# Designing a minibinder for the copper chaperone PCu(A)C

The target is PCu(A)C from Thermaceae: MRAIATMFFLALGLGWSQQHQGHGHGGHGGAPSRGPLTPIQLRLIEGWIRQVPSSLRDTTVYLTVRNPLGRDLRLVGASSPVAEMVMLMEDYRETRSGQTIQGMREVKSFLLPKNGQLVLQPGGKHLMLMGLKRPLKEGERLPIRLIFEGEQEAALELKVERR

The starting binder is: MIKLLNKKDKEEIPDNVIDVIKDILEGKYKLGKIQFPKDKGEIGSIIPKEEEEKVKVYVYIKKEGEDLPSQKITLTLNKETNEIEEVKPN

The predicted pose of the binder on its target:
Amino acid sequence: MRAIATMFFLALGLGWSQQHQGHGHGGHGGAPSRGPLTPIQLRLIEGWIRQVPSSLRDTTVYLTVRNPLGRDLRLVGASSPVAEMVMLMEDYRETRSGQTIQGMREVKSFLLPKNGQLVLQPGGKHLMLMGLKRPLKEGERLPIRLIFEGEQEAALELKVERR
Amino acid sequence: MIKLLNKKDKEEIPDNVIDVIKDILEGKYKLGKIQFPKDKGEIGSIIPKEEEEKVKVYVYIKKEGEDLPSQKITLTLNKETNEIEEVKPN
């Protein structure tokens, strides 16, 4: 009932503890769907969401994040309220018998080493936002949740860009 | 020219799907209840996604001379038979 009022009060503690009961999605059968995820802090070096023609409902996300934590992390999923689904993607190219085969494939995870970086860039790896709920405007900033193995999450905000 | 995603061999992309893609590029694919674009440029990327009972194949199409796709076609396959059960334009 109390919708929007806000993660902003998490730091206060008292009101915060009453909101934990909302994590009761115990249906654990799904892949990276995670009600009770532990927040972690990564350092966003850069990132953007590609603007695409309004005739499409899918787009790509590129980013570089640094893991300042003393442990390896493994990205296993992502989400955004603007899209129905997010896929982890890897560009793929093979030359066979003089022909080049080029495309993309979904992958299950990306390693983010301790004290290292994960780089998602054109021609390599990326996230794909599938089923955009509306056209995206250049310059707007949208939330992207990264979901890591071990029920951990990092919240990022990325800008929609024409690049 | 058609660039395909699958690097192992054609066993992971069924021949009937390859035939559909070629027909789409030639502007002549028709599946009973669904008609597809004529004359539409080239394939930007093909993305297979395995689901519990189905396989989705997303085909992104860009107009000749453009850098970004502007069309998408989704093939839904029966996972056991590889029969195409649905083809949906964007």

Every structure and binding change described here is predicted by a computational model, not observed in an experiment.

## The binder's early loop and first strand

Round 1 combines L5Q, D9S and E11S, and the predicted consequence is strengthened binding. Q5, in the first helix, gives up leucine's contact with target Y92, while position 9 has no steady partner either way. In the loop, S11 now hydrogen-bonds to target E94 and R96, and the binder shifts so that its I13 and D15 also engage R96. Removing an acid near E94 may help, though the mutations are not tested separately. This becomes the parent sequence.

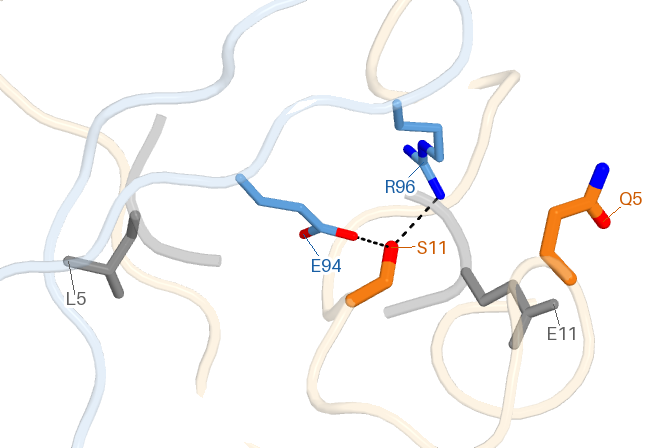
L5Q and E11S with target E94 and R96, the old binder overlaid on the new pose, showing old side chains in gray, new ones in orange and target residues in blue. In every panel, a dashed line is a polar contact in that particular model; the text follows the consensus of the predictions, so the two can differ.

From what the model says, round 2's G44A and I47L likely enhance binding. Both sit in the first strand. A44 only grazes target Q102, while L47 keeps target M89 and M104 and trades M128 for R105. As the binder resettles, its I46 gains a backbone hydrogen bond to target Q102, its Y60 reaches M104 and its P69 meets L56. Leucine's shape may seat the strand better among the methionines. Both mutations carry forward.

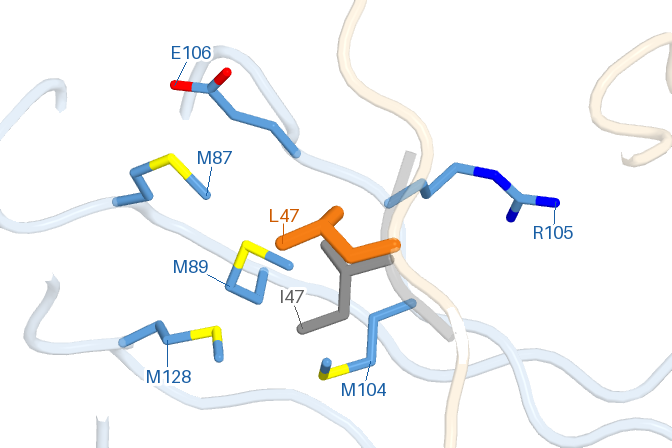
I47L among target M87, M89, M104, R105 and M128.

## The central strands and their neighboring loops

Round 3, Y58Q with P69L, is likely a setback for binding. In the second strand, glutamine barely reaches target M130, where the tyrosine ring had rested. The loop's L69 adds target V52 to its contact with L56, but the binder moves and loses contacts with target R50, S55 and M87. The extra hydrophobic contact apparently cannot cover those losses, and the parent sequence stays.

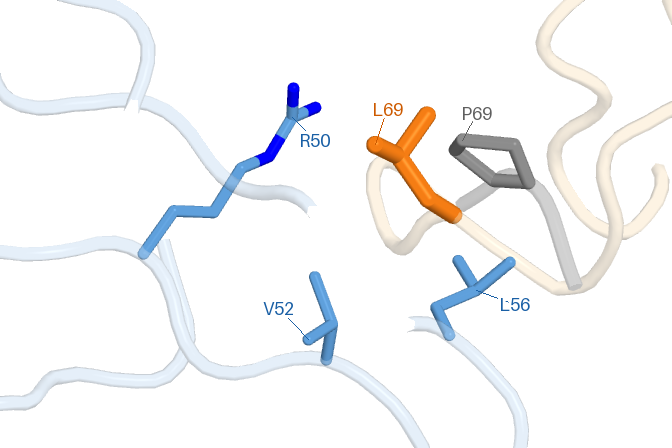
P69L near target R50, V52 and L56.

Here is the predicted call for round 4's I46P and P69A: binding is sharply down. The model cannot place this variant with confidence, so only the old contacts offer clues. Binder I46 pairs its backbone with target Q102 and M104, and proline lacks the amide hydrogen that such pairing uses. Alanine at 69 also offers less surface to target L56. Neither is kept.

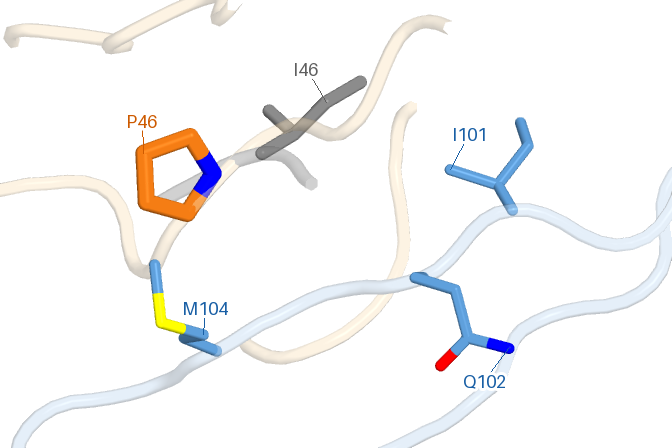
I46P, overlaid on the parent's pose, with target I101, Q102 and M104.

In round 5, I46T and Y60Q produce much looser predicted binding than the parent sequence, again without a reliable pose. Binder Y60, in the second strand, lies against target D58, M104 and M128 and hydrogen-bonds to D58. Glutamine cannot supply that broad aromatic face, while threonine makes position 46 more polar. Either could be responsible, and both are dropped.

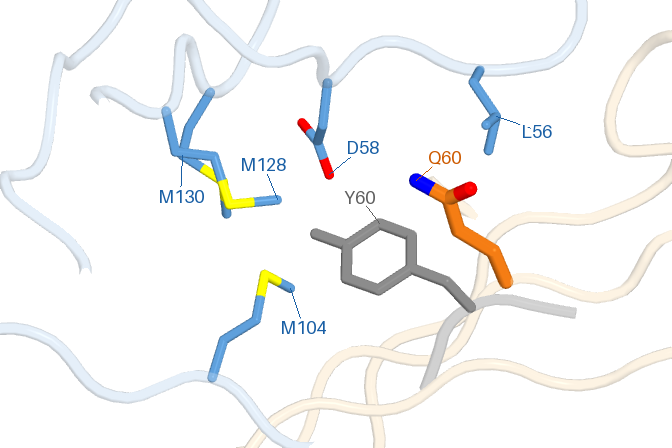
Y60Q, overlaid on the parent's pose, with target D58, M104 and M128.

The complex bearing round 6's K49Y and Y60H is likely far looser than the parent's, and its arrangement is uncertain. The first strand's K49 had rested on target M87 and formed a salt bridge with E106, which tyrosine cannot do. Histidine keeps a ring at 60, but a smaller, more polar one that may suit the target's methionines poorly. The parent sequence stands.

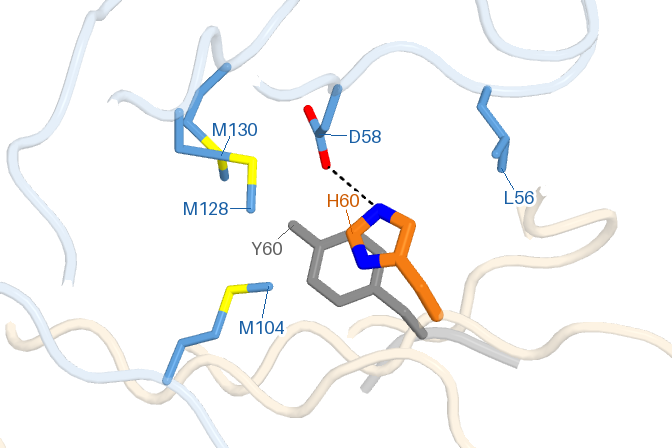
Y60H beside target D58, M104 and M128.

Round 7 pairs L47S with Y60V, and the predicted consequence is greatly weakened binding. No dependable pose emerges, and the pair is set aside. Both original side chains lean on target M104, so shrinking them together probably strips much of the cover from this hydrophobic patch. Valine also has no hydroxyl for target D58.

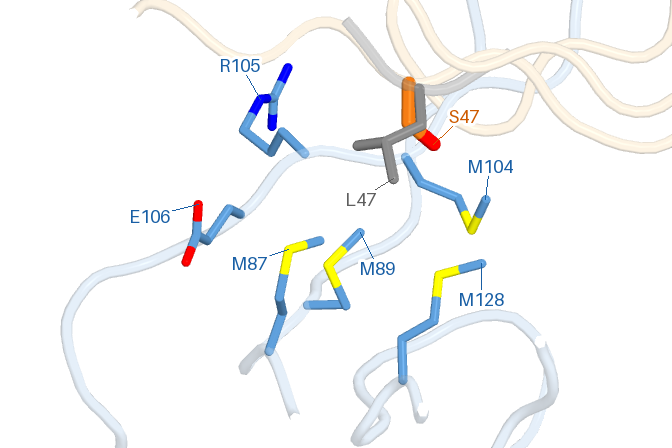
L47S, overlaid on the parent's pose, with target M89, M104 and R105.

From what the model says, I46Q and K72A in round 8 likely diminish binding severely, leaving the binder's position unresolved. Alanine removes the third strand's salt bridge to target D58. Glutamine at 46 could still make backbone hydrogen bonds, but it may hold the strand less firmly than a branched hydrophobic residue does. Neither carries forward.

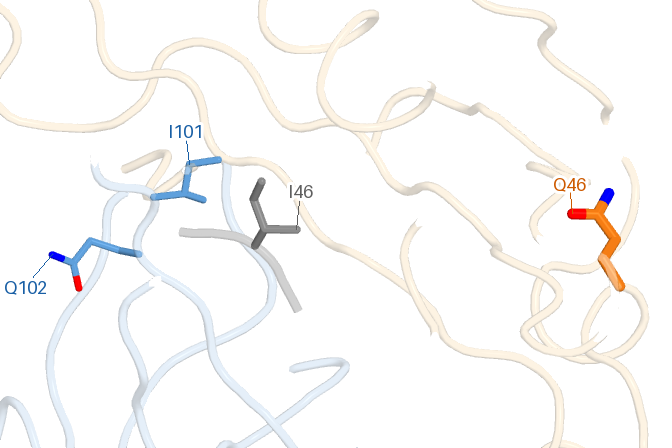
I46Q, overlaid on the parent's pose, with target I101 and Q102.

Round 9, I13S with L47S, is likely a setback for binding and is not kept. The loop's S13 loses the backbone hydrogen bond to target R96. S47 still touches target M104 and hydrogen-bonds to its backbone, but lets go of M89 and R105, probably a poor trade. Because L47S yields a pose here, the deeper drop in round 7 may owe much to Y60V.

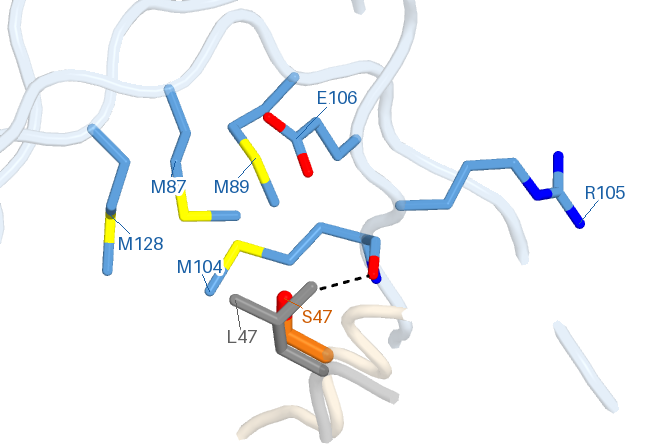
L47S with target M89, M104 and R105.

Here is the predicted call for round 10's I46E and Q71D: binding is far down, with no trustworthy pose. Glutamate puts a charge on the residue that pairs with target Q102 and M104. Aspartate adds another in the third strand, where Q71 only brushed target L56. Shielding either charge from water could be costly, and the parent sequence remains.

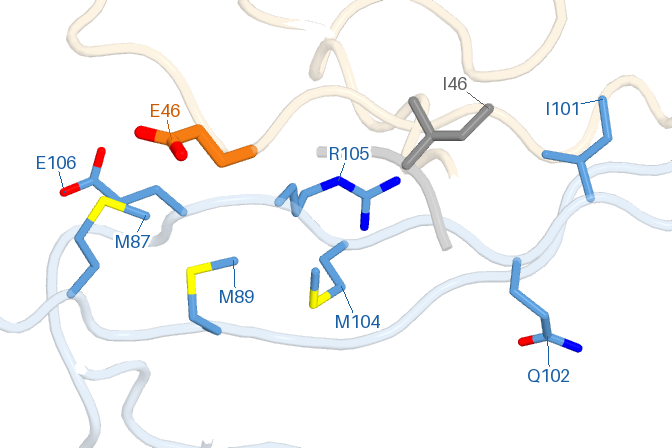
I46E, overlaid on the parent's pose, with target I101, Q102 and M104.

In round 11, I46V, P48F and S70L produce predicted binding about equivalent to the parent's. V46 keeps the backbone hydrogen bonds to target Q102 and M104, suggesting that another branched hydrophobic residue fits here. F48 extends the pairing to target M104 and E106, while the third strand's L70 retains serine's contacts with target P53 and S55. Binder N90 loses its bond to S55 as the pose shifts. With no clear gain, the parent sequence stays.

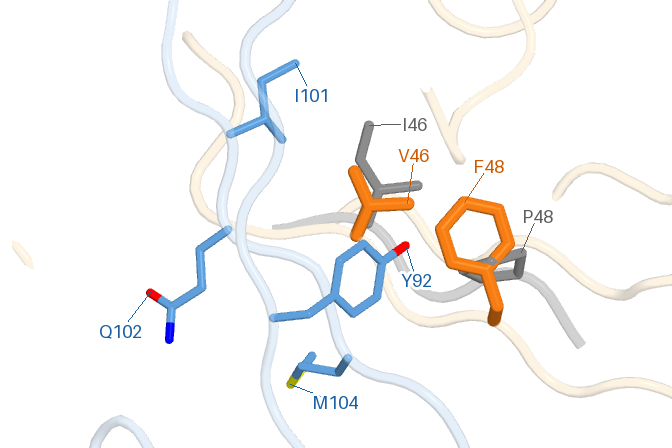
I46V and P48F with target Y92, I101, Q102 and M104.

The complex bearing round 12's Y29K and L68G is likely tighter than the parent's. Both are loop mutations, and position 29 has no steady target contact before or after. G68 gives up leucine's contacts with target R50 and P53, and binder N90 releases target S55, while binder Y60 gains target L56. The contacts do not readily explain the improvement, though glycine may let the loop relax. This is the new parent sequence.

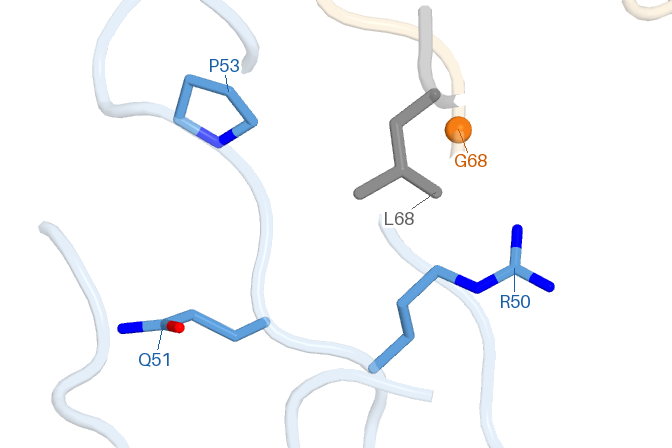
L68G near target R50, Q51 and P53.

## Around the target's methionine patch

Round 13 brings K29Y, S45N and L47I, and the predicted consequence is much weaker binding. Position 29 stays clear of the target, and the first strand's N45 settles against target M104. I47 swaps target R105 back for M128, while binder Y60 loses target L56 and M104. This partly undoes round 2's rearrangement, hinting that side-chain branching at 47 matters. None is kept.

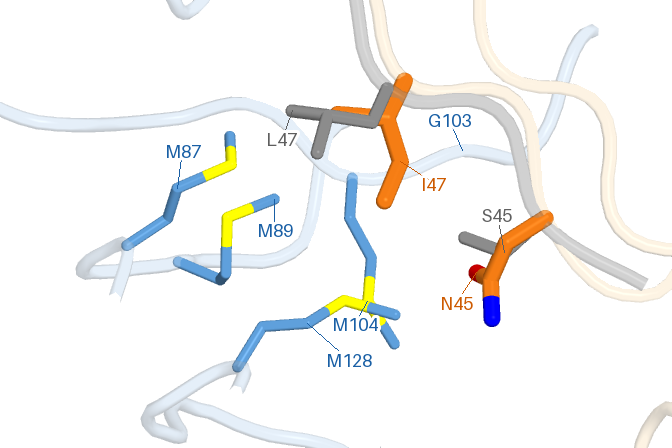
L47I and S45N with target M89, M104 and M128, the old binder overlaid on the new pose.

From what the model says, round 14's A44V, L47I and Y60F likely diminish binding greatly. V44 still only skims target Q102, and I47 again turns to target M128. F60 lacks the hydroxyl that bonded to target D58 and also loses M104, while binder I46 loses its bond to Q102. The recurring pattern casts suspicion on L47I without isolating it, and the parent sequence holds.

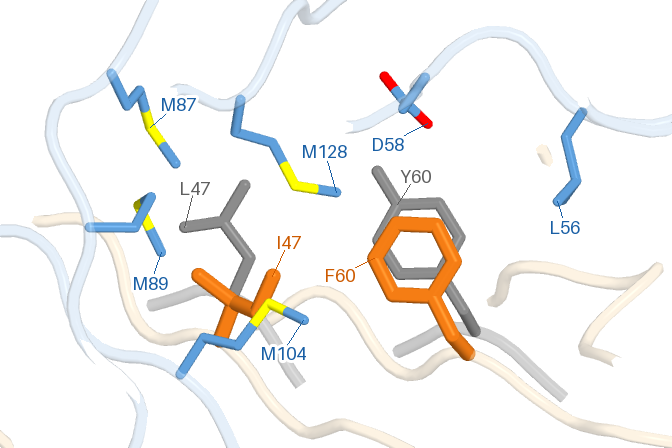
Y60F and L47I with target D58, M89, M104 and M128, the old binder overlaid on the new pose.

Round 15, I13N with Y60W, is likely a setback for binding. N13 keeps the backbone bond to target R96 and adds hydrogen bonds to Y92 and E94. W60 covers the same target residues as tyrosine but loses the hydrogen bond to D58, and binder Y58 comes off target M130. The larger ring may disturb its neighbor, and exposed hydrogen bonds often repay little. Both mutations are dropped.

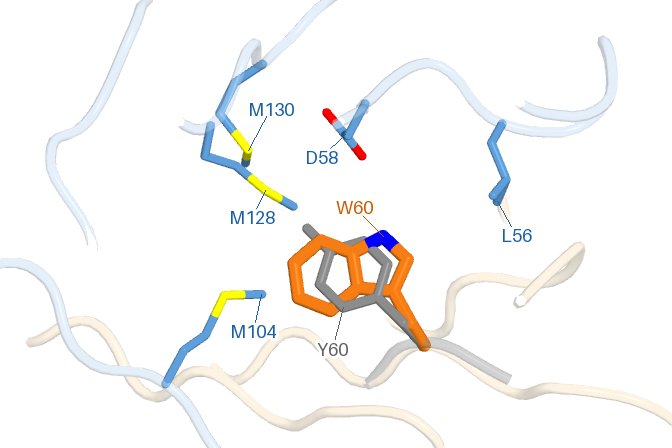
Y60W with target L56, D58, M104, M128 and M130.

## The edges of the interface

Here is the predicted call for round 16's I13T, D15R and S45T: binding is down. T13 loses its bond to target R96, and R15, in the second helix, replaces a salt bridge to that arginine with a like charge. T45 rests on target M104, but the shifted binder loses contacts with target I101 and M87, plus the backbone bond to Q102. Releasing R96 plausibly contributes, and the parent sequence is retained.

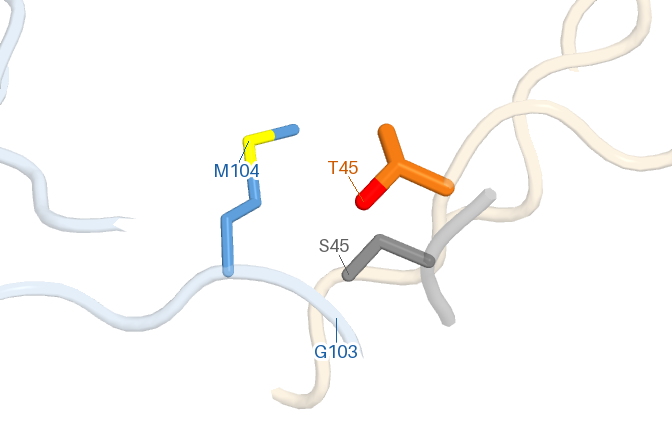
S45T near target G103 and M104, the old binder overlaid on the new pose.

In round 17, E12K, P14K and S70K produce tighter predicted binding than the parent sequence. The loop's K12 removes a negative charge close to target E94, though it scarcely touches that residue. K14, like the proline before it, only grazes target R96. K70 keeps target P53 but loses the backbone bond to S55, while binder I13 now nestles against target Y92 and I101. Relieving the repulsion may let the loop sit closer. All three carry forward.

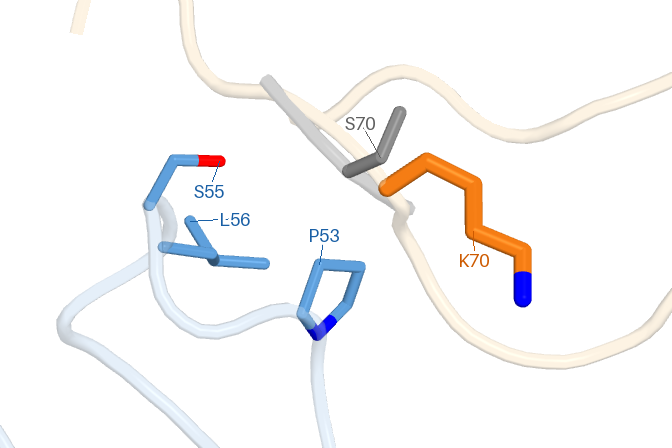
S70K with target P53, S55 and L56.

## What this target wants

The best design overall comes from round 17, with a confidently modelled interface and far better predicted binding than the start. It carries L5Q, D9S, E11S, E12K, P14K, Y29K, G44A, I47L, L68G and S70K.

Its sequence is: MIKLQNKKSKSKIKDNVIDVIKDILEGKKKLGKIQFPKDKGEIASILPKEEEEKVKVYVYIKKEGEDGPKQKITLTLNKETNEIEEVKPN

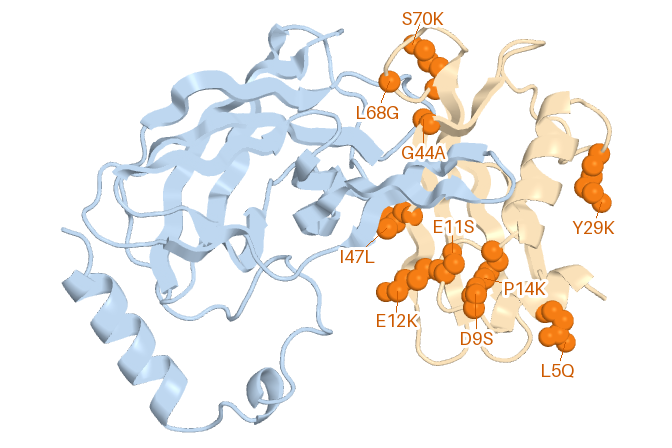
The whole final complex, with the target in pale blue, the binder in pale orange and side chains that differ from the start as orange spheres.

Because mutations came in groups, individual preferences are inferences. The predictions favor a binder strand paired with target Q102 and M104, with isoleucine or valine at binder position 46 and leucine at 47 against target M89 and M104. They favor tyrosine at 60, whose ring covers target L56, M104 and M128 while its hydroxyl bonds to D58. Binder Y58 on target M130, K49 on M87 and K72 paired with D58 support this center.

Around target E94 and R96, the predictions favor serine at binder position 11, no acid at 12 and aspartate at 15, with isoleucine at 13 against target Y92 and I101. Position 70 tolerates varied side chains, and 68 needs no bulk. They disfavor proline or polar residues at 46, serine or isoleucine at 47, polar residues at 13, a positive charge facing target R96, and every replacement tried for Y60.